# A nanobody against an MftR C-terminal domain, replacement by replacement

The surface this nanobody covers is made of the target's N-terminal tail, a short loop and the neighbouring helices, with hydrophobic and charged side chains lying close together. The target is the MftR C-terminal domain-containing protein from Actinorhabdospora filicis. Every structure and outcome here is a computed prediction, and none has been tested by experiment.

The target sequence: MRELAIEDLRLLIGQRIGLEFVIPVALERLRDDPLSAGDLYPGDLLTAVLRVLATFWKAQPALACQLREILADVTDRPTEIADAIEAFSTGR

The starting nanobody: QVQLQESGGGLVQAGGSLKLSCTASGLTSSRSLLGWFRQIARKKREFVASINVSDGSTNYLDSVKGRFIISRDDAKNTLYLQMNSLKPEDTAVYYCAAIEMVLRGGRDVLYLYWGQGTQVTVSS

In silico complex, binder last:
């Protein structure tokens, strides 16, 4: 048995496994530190979350609201994060 | 403590069928995802199928959709994987897995559990 770390959350989200379980926990981690990193780069978890399909967010408006609140505090936006934010914000 | 025990593996000819079982004990939360992963030789484990314990919703690896069926018997705490139209590419060690969401210190945390694996070999 093992508690899932940031990299585990990132991988599960990328494979769309268990999003209804993983996304709420990922958002808790991102609220503490939006640039939390798995194995790839600072913000790679946030990027994975932002690229979740729009159908999930439409079904989960409270979670989408939490993500928008987190984004309000993200001032440092490297290219990959900026691109992912734009994709999420345009209703995707 | 969550314990997972697989059974049902074996040798089968291409086009054949096999049904895997996994008994899951010690699950303390209905906020759980049960699933199957497989490890093809010298590769990382890959997701195959999952079922949400609370609402029964399922998800599948694209290459197994329409051939594999995941199901659960709540009364027996048993997870199944019906594998149909098997191909040599499906040869792997199949693992039962559980993701359990547990409240700890006012936060939701996720735990991952694995079974020991059962070999499935599909001959041409």
């Amino acid at each position: 048995m093992r508690e899932l770390a940031i990299e585990d959350l990132r991988l599960l989200i990328g494979q769309r496994i268990g999003l209804e379980f993983v996304i709420p926990v990922a958002l808790e981690r991102l609220r503490d530190d939006p640039l939390s990193a798995g194995d790839l780069y600072p913000g790679d978890l946030l990027t994975a979350v932002l690229r979740v399909l729009a159908t999930f967010w439409k079904a989960q408006p409270a979670l989408a609201c939490q993500l928008r609140e987190i984004l309000a505090d993200v001032t440092d936006r490297p290219t990959e994060i900026a691109d992912a934010i734009e994709a999420f914000s345009t209703g995707r | 403590q969550v314990q997972l025990q697989e059974s049902g593996g074996g040798l089968v000819q291409a086009g054949g069928s096999l049904k895997l079982s996994c008994t899951a004990s010690g699950l303390t939360s209905s906020r759980s995802l049960l699933g199957w992963f497989r490890q093809i030789a010298r590769k990382k484990r890959e997701f195959v199928a999952s079922i949400n314990v609370s609402d029964g919703s399922t998800n599948y690896l694209d290459s197994v959709k329409g051939r594999f069926i995941i199901s659960r018997d709540d009364a027996k705490n048993t997870l199944y994987l019906q594998m149909n139209s098997l191909k040599p590419e499906d040869t792997a060690v199949y693992y039962c897995a559980a993701i359990e969401m547990v409240l700890r210190g006012g936060r939701d945390v996720l735990y991952l559990y694995w079974g020991q694996g059962t070999q499935v070999t599909v001959s041409s």

Residues are numbered sequentially along each chain, without an antibody numbering scheme. At the start, the binder's CDR3 runs along the target's tail, M1 to L4, and reaches the helical residues F21, V22 and V25. CDR2 also meets F21, while the binder's framework residue F47 rests against the target's I17.

Each candidate is made from the best design so far, which we call the parent sequence, and is compared with it. Every replacement is in the binder.

## L33I and Y113L

Suppose we drop the candidate carrying L33I and Y113L. Would we miss a better predicted binder? No, binding is predicted to decline.

In the parent sequence, L33 of CDR1 grazes the target's I17, G18 and F21, and Y113 of CDR3 lies against its M1. Isoleucine moves a branch closer to the backbone, and leucine gives up tyrosine's flat ring. The candidate cannot be placed reliably on the target, and we cannot tell which replacement is responsible. Neither is kept.

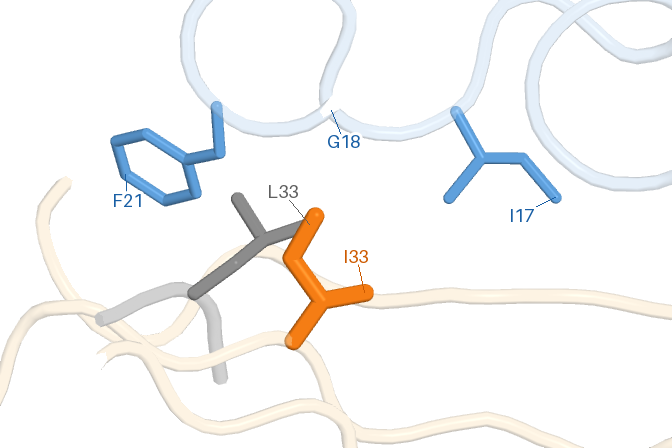
L33I beside the target's I17, G18 and F21, with the old side chain gray, the new one orange and target residues blue. Each close-up shows one of several predicted models, with close polar atoms joined by dashes; a bond that most other predictions lack is treated as absent in the text.

## R31W

Does R31W push the predicted affinity up or down, in your opinion? Down.

The binder's R31, in CDR1, only brushes the target's F21. A tryptophan might seem a natural partner for that aromatic ring, yet no dependable binding geometry emerges. So faint an original contact does little to explain the decline. Arginine stays.

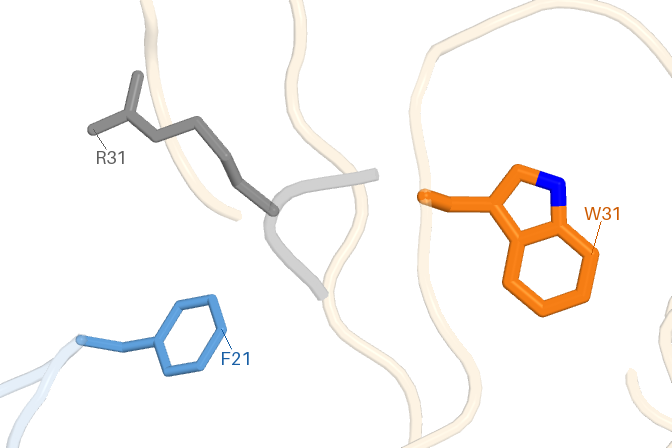
R31W near the target's F21, with the variant laid onto the earlier design's pose.

## S57G

Tighter or looser predicted binding after S57G? Neither, really.

Position 57 is in CDR2, and neither serine nor glycine makes a lasting contact with the target. Removing the side chain therefore seems to cost nothing and offer nothing at the interface. The parent sequence keeps its serine.

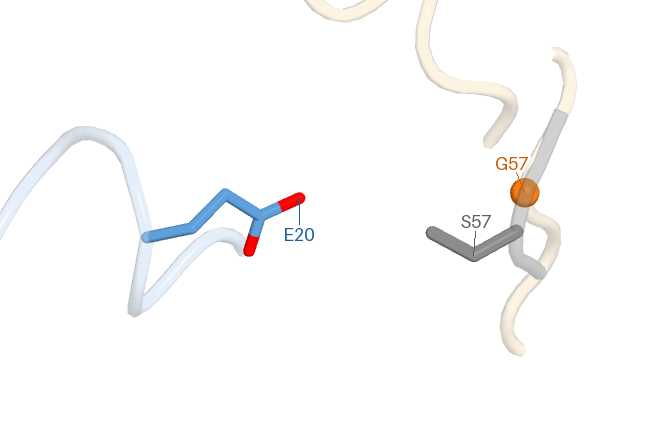
S57G shown with the target's E20.

## R107Y and Y111H

If we leave out the candidate with R107Y and Y111H, both in CDR3, do we lose a better binder? Yes, keep it: it is predicted to bind far better.

The binder's R107 has mixed surroundings, forming a salt bridge with the target's D32 but sitting near the like charge of R29. Tyrosine gives up both and lightly touches E28. At position 111, histidine preserves tyrosine's contacts with the target's M1 and E3 and adds a hydrogen bond to E3.

Relief from repulsion and the new hydrogen bond are both plausible contributors, but the replacements arrive together, so neither can claim the gain alone. Both enter the parent sequence.

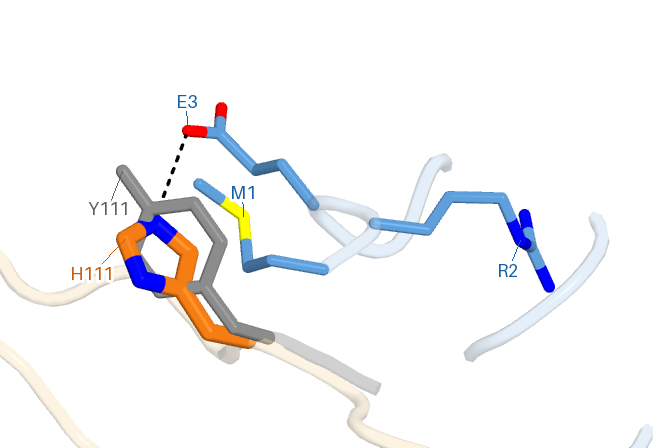
Y111H alongside the target's M1, R2 and E3.

## L112K

Which way would you expect L112K to move the affinity? Down, and a long way, in the prediction.

L112 in CDR3 does two jobs: its backbone hydrogen-bonds to the backbone of the target's R2, and its side chain nestles against L4. With lysine, the modelled complex becomes uncertain. Lysine can in principle make the same backbone bond, so the likelier trouble is a charged, flexible side chain where a hydrophobic one fits. We keep leucine.

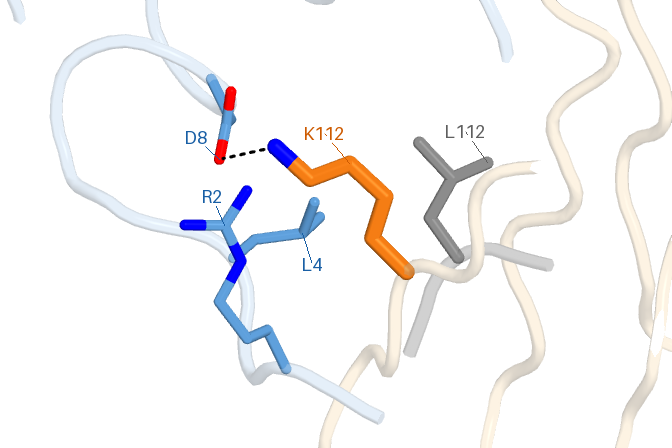
L112K with the target's R2, L4 and D8.

## L110E and Y113W

Is the modelled grip tighter or looser after L110E and Y113W? Much looser.

The binder's L110 sits among the target's L4, F21, V22 and V25, and also bonds to L4 backbone to backbone. Y113, further along CDR3, covers M1. The candidate has no trustworthy placement on the target. Burying a glutamate among hydrophobic groups is usually costly, which makes L110E the natural suspect, though the larger ring at 113 may share the blame. Both are discarded.

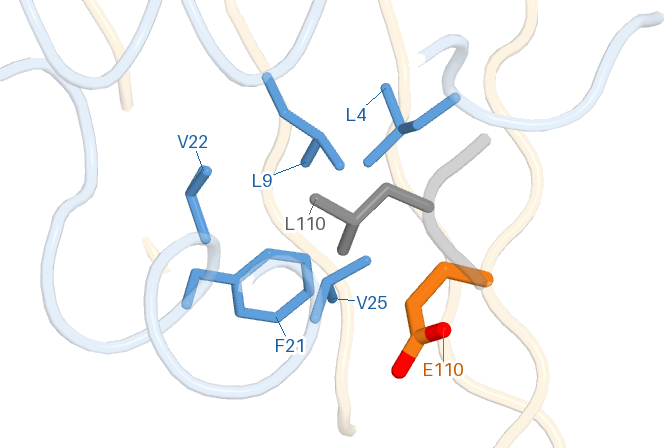
L110E amid the target's L4, L9, F21, V22 and V25.

## N52F

I am tempted to drop N52F from the panel. Would that mean missing a better binder? No, predicted binding falls sharply.

In the current parent sequence, N52 of CDR2 hydrogen-bonds to the target's E20 while lying against F21. Phenylalanine cannot make that bond and needs more room, and the prediction no longer settles on a convincing complex. This spot appears to suit a small polar side chain, so asparagine remains.

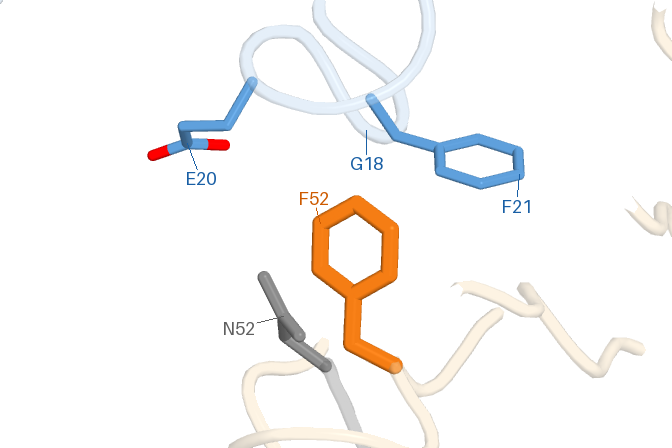
N52F next to the target's G18, E20 and F21.

## H111E

What is your view of H111E: does affinity rise or fall? It is predicted to fall steeply.

The binder's H111 contacts the target's M1 and E3 and hydrogen-bonds to the latter. Glutamate would remove the ring and set a negative charge beside the negative E3. That repulsion is a reasonable inference, although the candidate gives no reliable structure in which to check it. Histidine is retained.

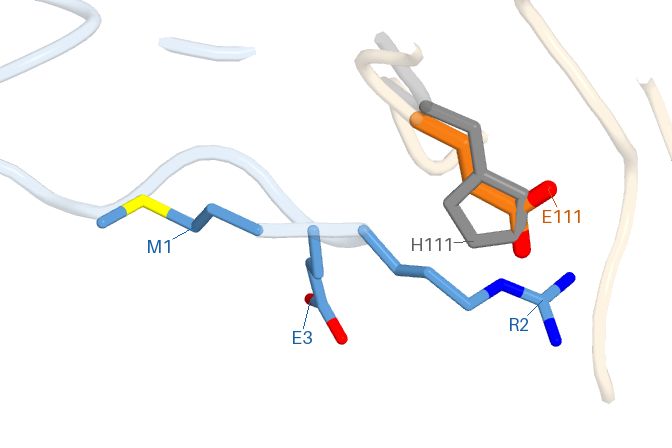
H111E facing the target's M1, R2 and E3.

## L112P

Tighter or looser after L112P? Far looser, by prediction.

Recall that the binder's L112 pairs with the backbone of the target's R2 and leans on L4. Proline has no backbone NH to donate and restricts the shape of the loop, so it could disrupt that pairing as well as the side-chain fit. As with lysine, the binder finds no well-defined position. Leucine offers both an ordinary backbone and a hydrophobic side chain, and it stays.

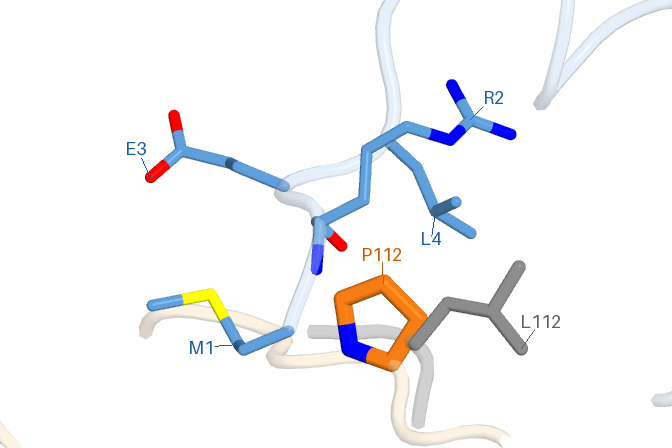
L112P by the target's M1, R2, E3 and L4, with the variant laid onto the earlier design's pose.

## H111W

Would striking H111W from the panel cost us a better binder? No, it is predicted to bind much worse.

Tryptophan keeps histidine's contacts with the target's M1 and E3 and even extends to R2, but the hydrogen bond to E3 disappears. Touching more of the target is evidently no guarantee of improvement. Taken with tyrosine and glutamate, this suggests that position 111 prefers a compact ring able to bond to E3. The parent sequence is unchanged.

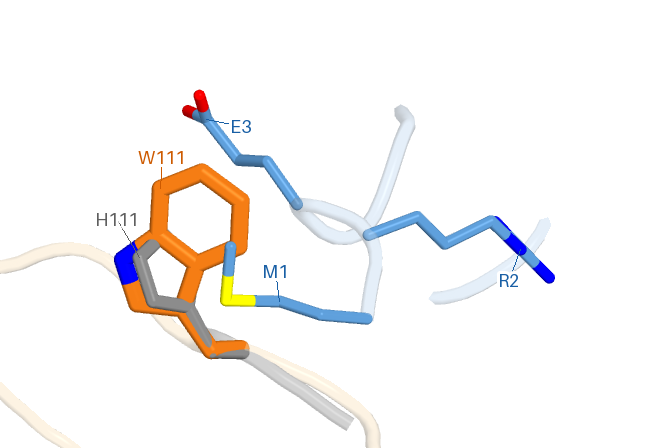
H111W against the target's M1, R2 and E3.

## S32M and M101L

Would you say S32M and M101L together raise or lower the predicted affinity? They lower it greatly.

Little changes at the replaced positions. Residue 32 in CDR1 still only skims the target's F21, and residue 101 in CDR3 still presses against it. The visible loss is elsewhere: the binder's L33, which in this parent sequence rests against F21, no longer does so. The side chains around that ring may depend on one another for their fit, but we cannot assign the effect to either replacement. Neither goes forward.

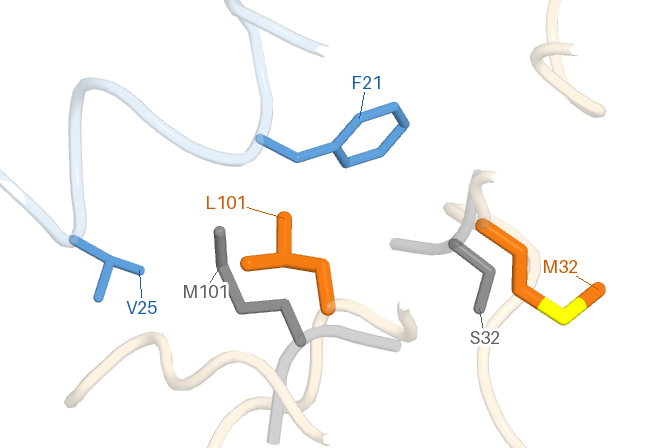
S32M and M101L near the target's F21 and V25.

## M101W

Does M101W tighten or loosen the modelled binding? It loosens it severely.

The binder's M101 is slender and flexible, able to mould itself to the target's F21. Tryptophan is also hydrophobic but is broad and rigid, and with it no credible arrangement of the complex appears. Crowding is a likely explanation. We stay with methionine.

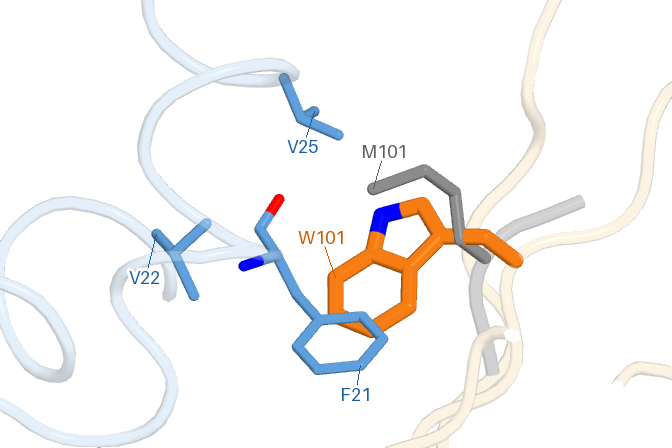
M101W with the target's F21, V22 and V25, the variant laid onto the earlier design's pose.

## L33R

Say we set L33R aside. Have we passed over a better binder? No, the prediction is for much weaker binding.

The binder's L33 makes a hydrophobic contact with the target's F21. Arginine can stack on aromatic rings, but it is long and its charge needs water or a partner, which this spot may not supply. The candidate's placement is left in doubt. The earlier isoleucine came with another replacement, so it says less about the position. Leucine is kept.

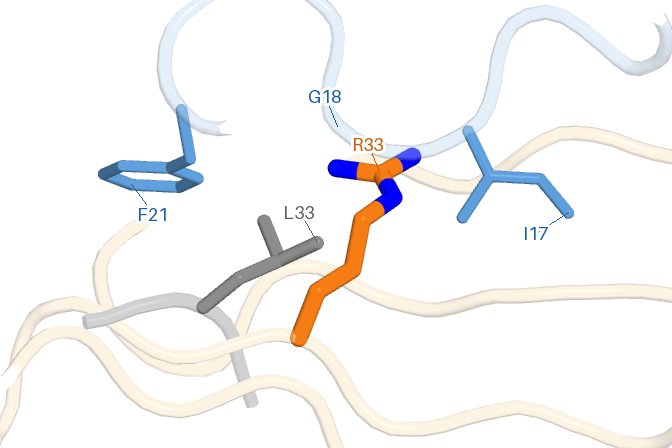
L33R close to the target's I17, G18 and F21.

## L110S

Up or down for affinity with L110S, do you think? Far down, as computed.

Serine at this CDR3 position hydrogen-bonds to the backbone of the target's F21, but leucine's contacts with L4, F21, V22 and V25 are gone, along with the backbone bond to L4. The whole binder shifts. Its N52 loses the hydrogen bond to the target's E20, and its D108 moves away from E28, losing both a backbone hydrogen bond and a like-charge encounter. A new salt bridge between the binder's K44 and the target's D39 does not make up the difference.

This single replacement suggests that L110 anchors the binder in the hydrophobic patch, a reading that also fits the glutamate candidate. L110 stays.

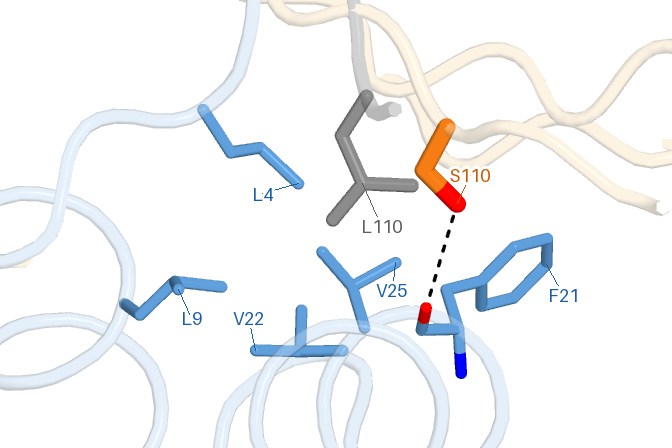
L110S among the target's L4, L9, F21, V22 and V25.

## D55N

Tighter or looser after D55N? Tighter, the prediction says.

D55 in CDR2 holds a negative charge near the target's E20. Asparagine is nearly the same size but neutral, and it makes no persistent contact with the target. The gain therefore seems to come from removing a repulsion, with no new bond required. D55N joins the parent sequence.

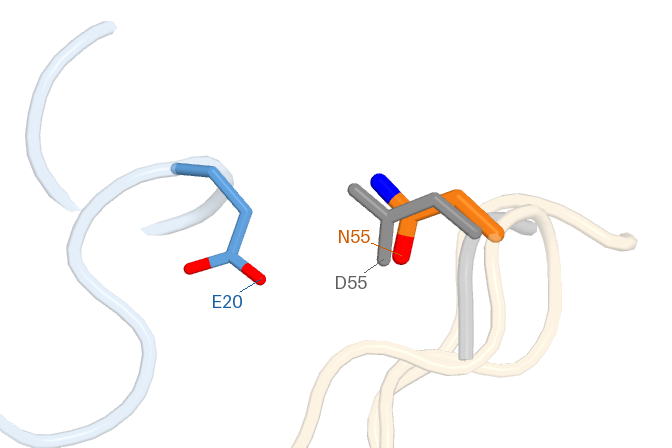
D55N in the vicinity of the target's E20.

## D108H

If D108H comes off the panel, do we miss a better binder? Yes, keep it, for it is predicted to bind better.

D108 in CDR3 makes backbone hydrogen bonds with the target's E28 and R29, but it also lies against E28, acid beside acid. Histidine preserves those bonds and the close contact, removes the like charge and adds a hydrogen bond to E28. Turning a repulsive neighbour into a bonding partner probably explains the improvement. D108H is carried forward.

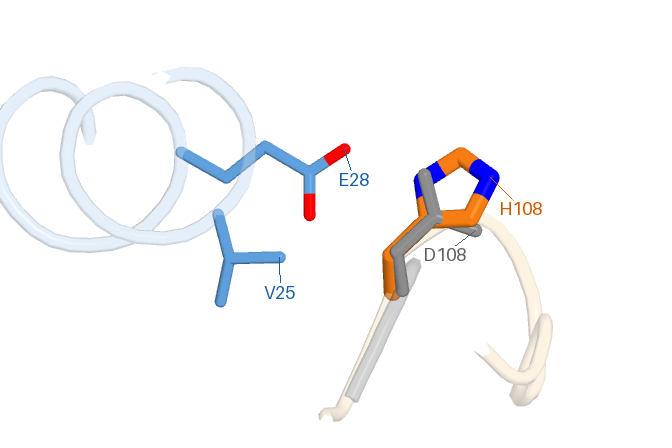
D108H beside the target's V25 and E28.

## What this target wants from a binder

The best design overall carries D55N, R107Y, D108H and Y111H. It is predicted to bind far better than the starting nanobody, and its interface is modelled with confidence.

Its sequence: QVQLQESGGGLVQAGGSLKLSCTASGLTSSRSLLGWFRQIARKKREFVASINVSNGSTNYLDSVKGRFIISRDDAKNTLYLQMNSLKPEDTAVYYCAAIEMVLRGGYHVLHLYWGQGTQVTVSS

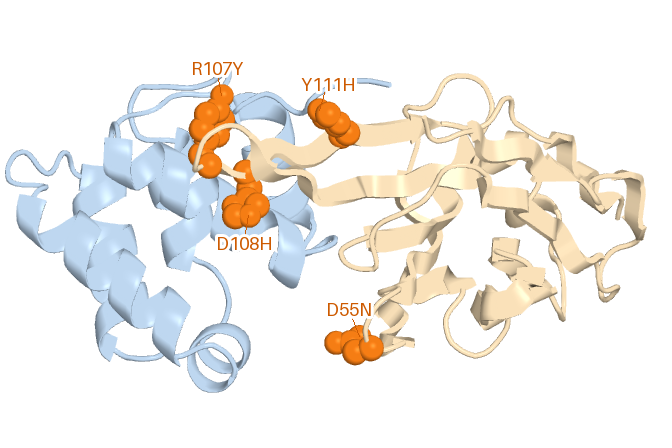
The whole final complex, with the target pale blue, the binder pale orange and the side chains that differ from the start as orange spheres.

The predictions favor a CDR3 that pairs with the backbone of the target's tail through L110 and L112. Both positions suit leucine: L110 fills the patch formed by the target's L4, F21, V22 and V25, and L112 covers L4. Around the target's F21, they favor the binder's moderately sized hydrophobic L33 and M101, with the small polar N52 bonding to E20.

Near the target's acids, the preference is for side chains without negative charge: asparagine at 55 near E20, and hydrogen-bonding histidines at 108 and 111 for E28 and E3. In the final model, the binder's Y107 lies against the target's R29, Y113 against M1, F47 against I17 and V109 against E3, while R104 forms a salt bridge with E3. None of these five is tested on its own.

The predictions argue against charged or small polar side chains at the hydrophobic contacts, proline in the paired backbone, bulkier rings at 52, 101 or 111, and acids facing the target's glutamates.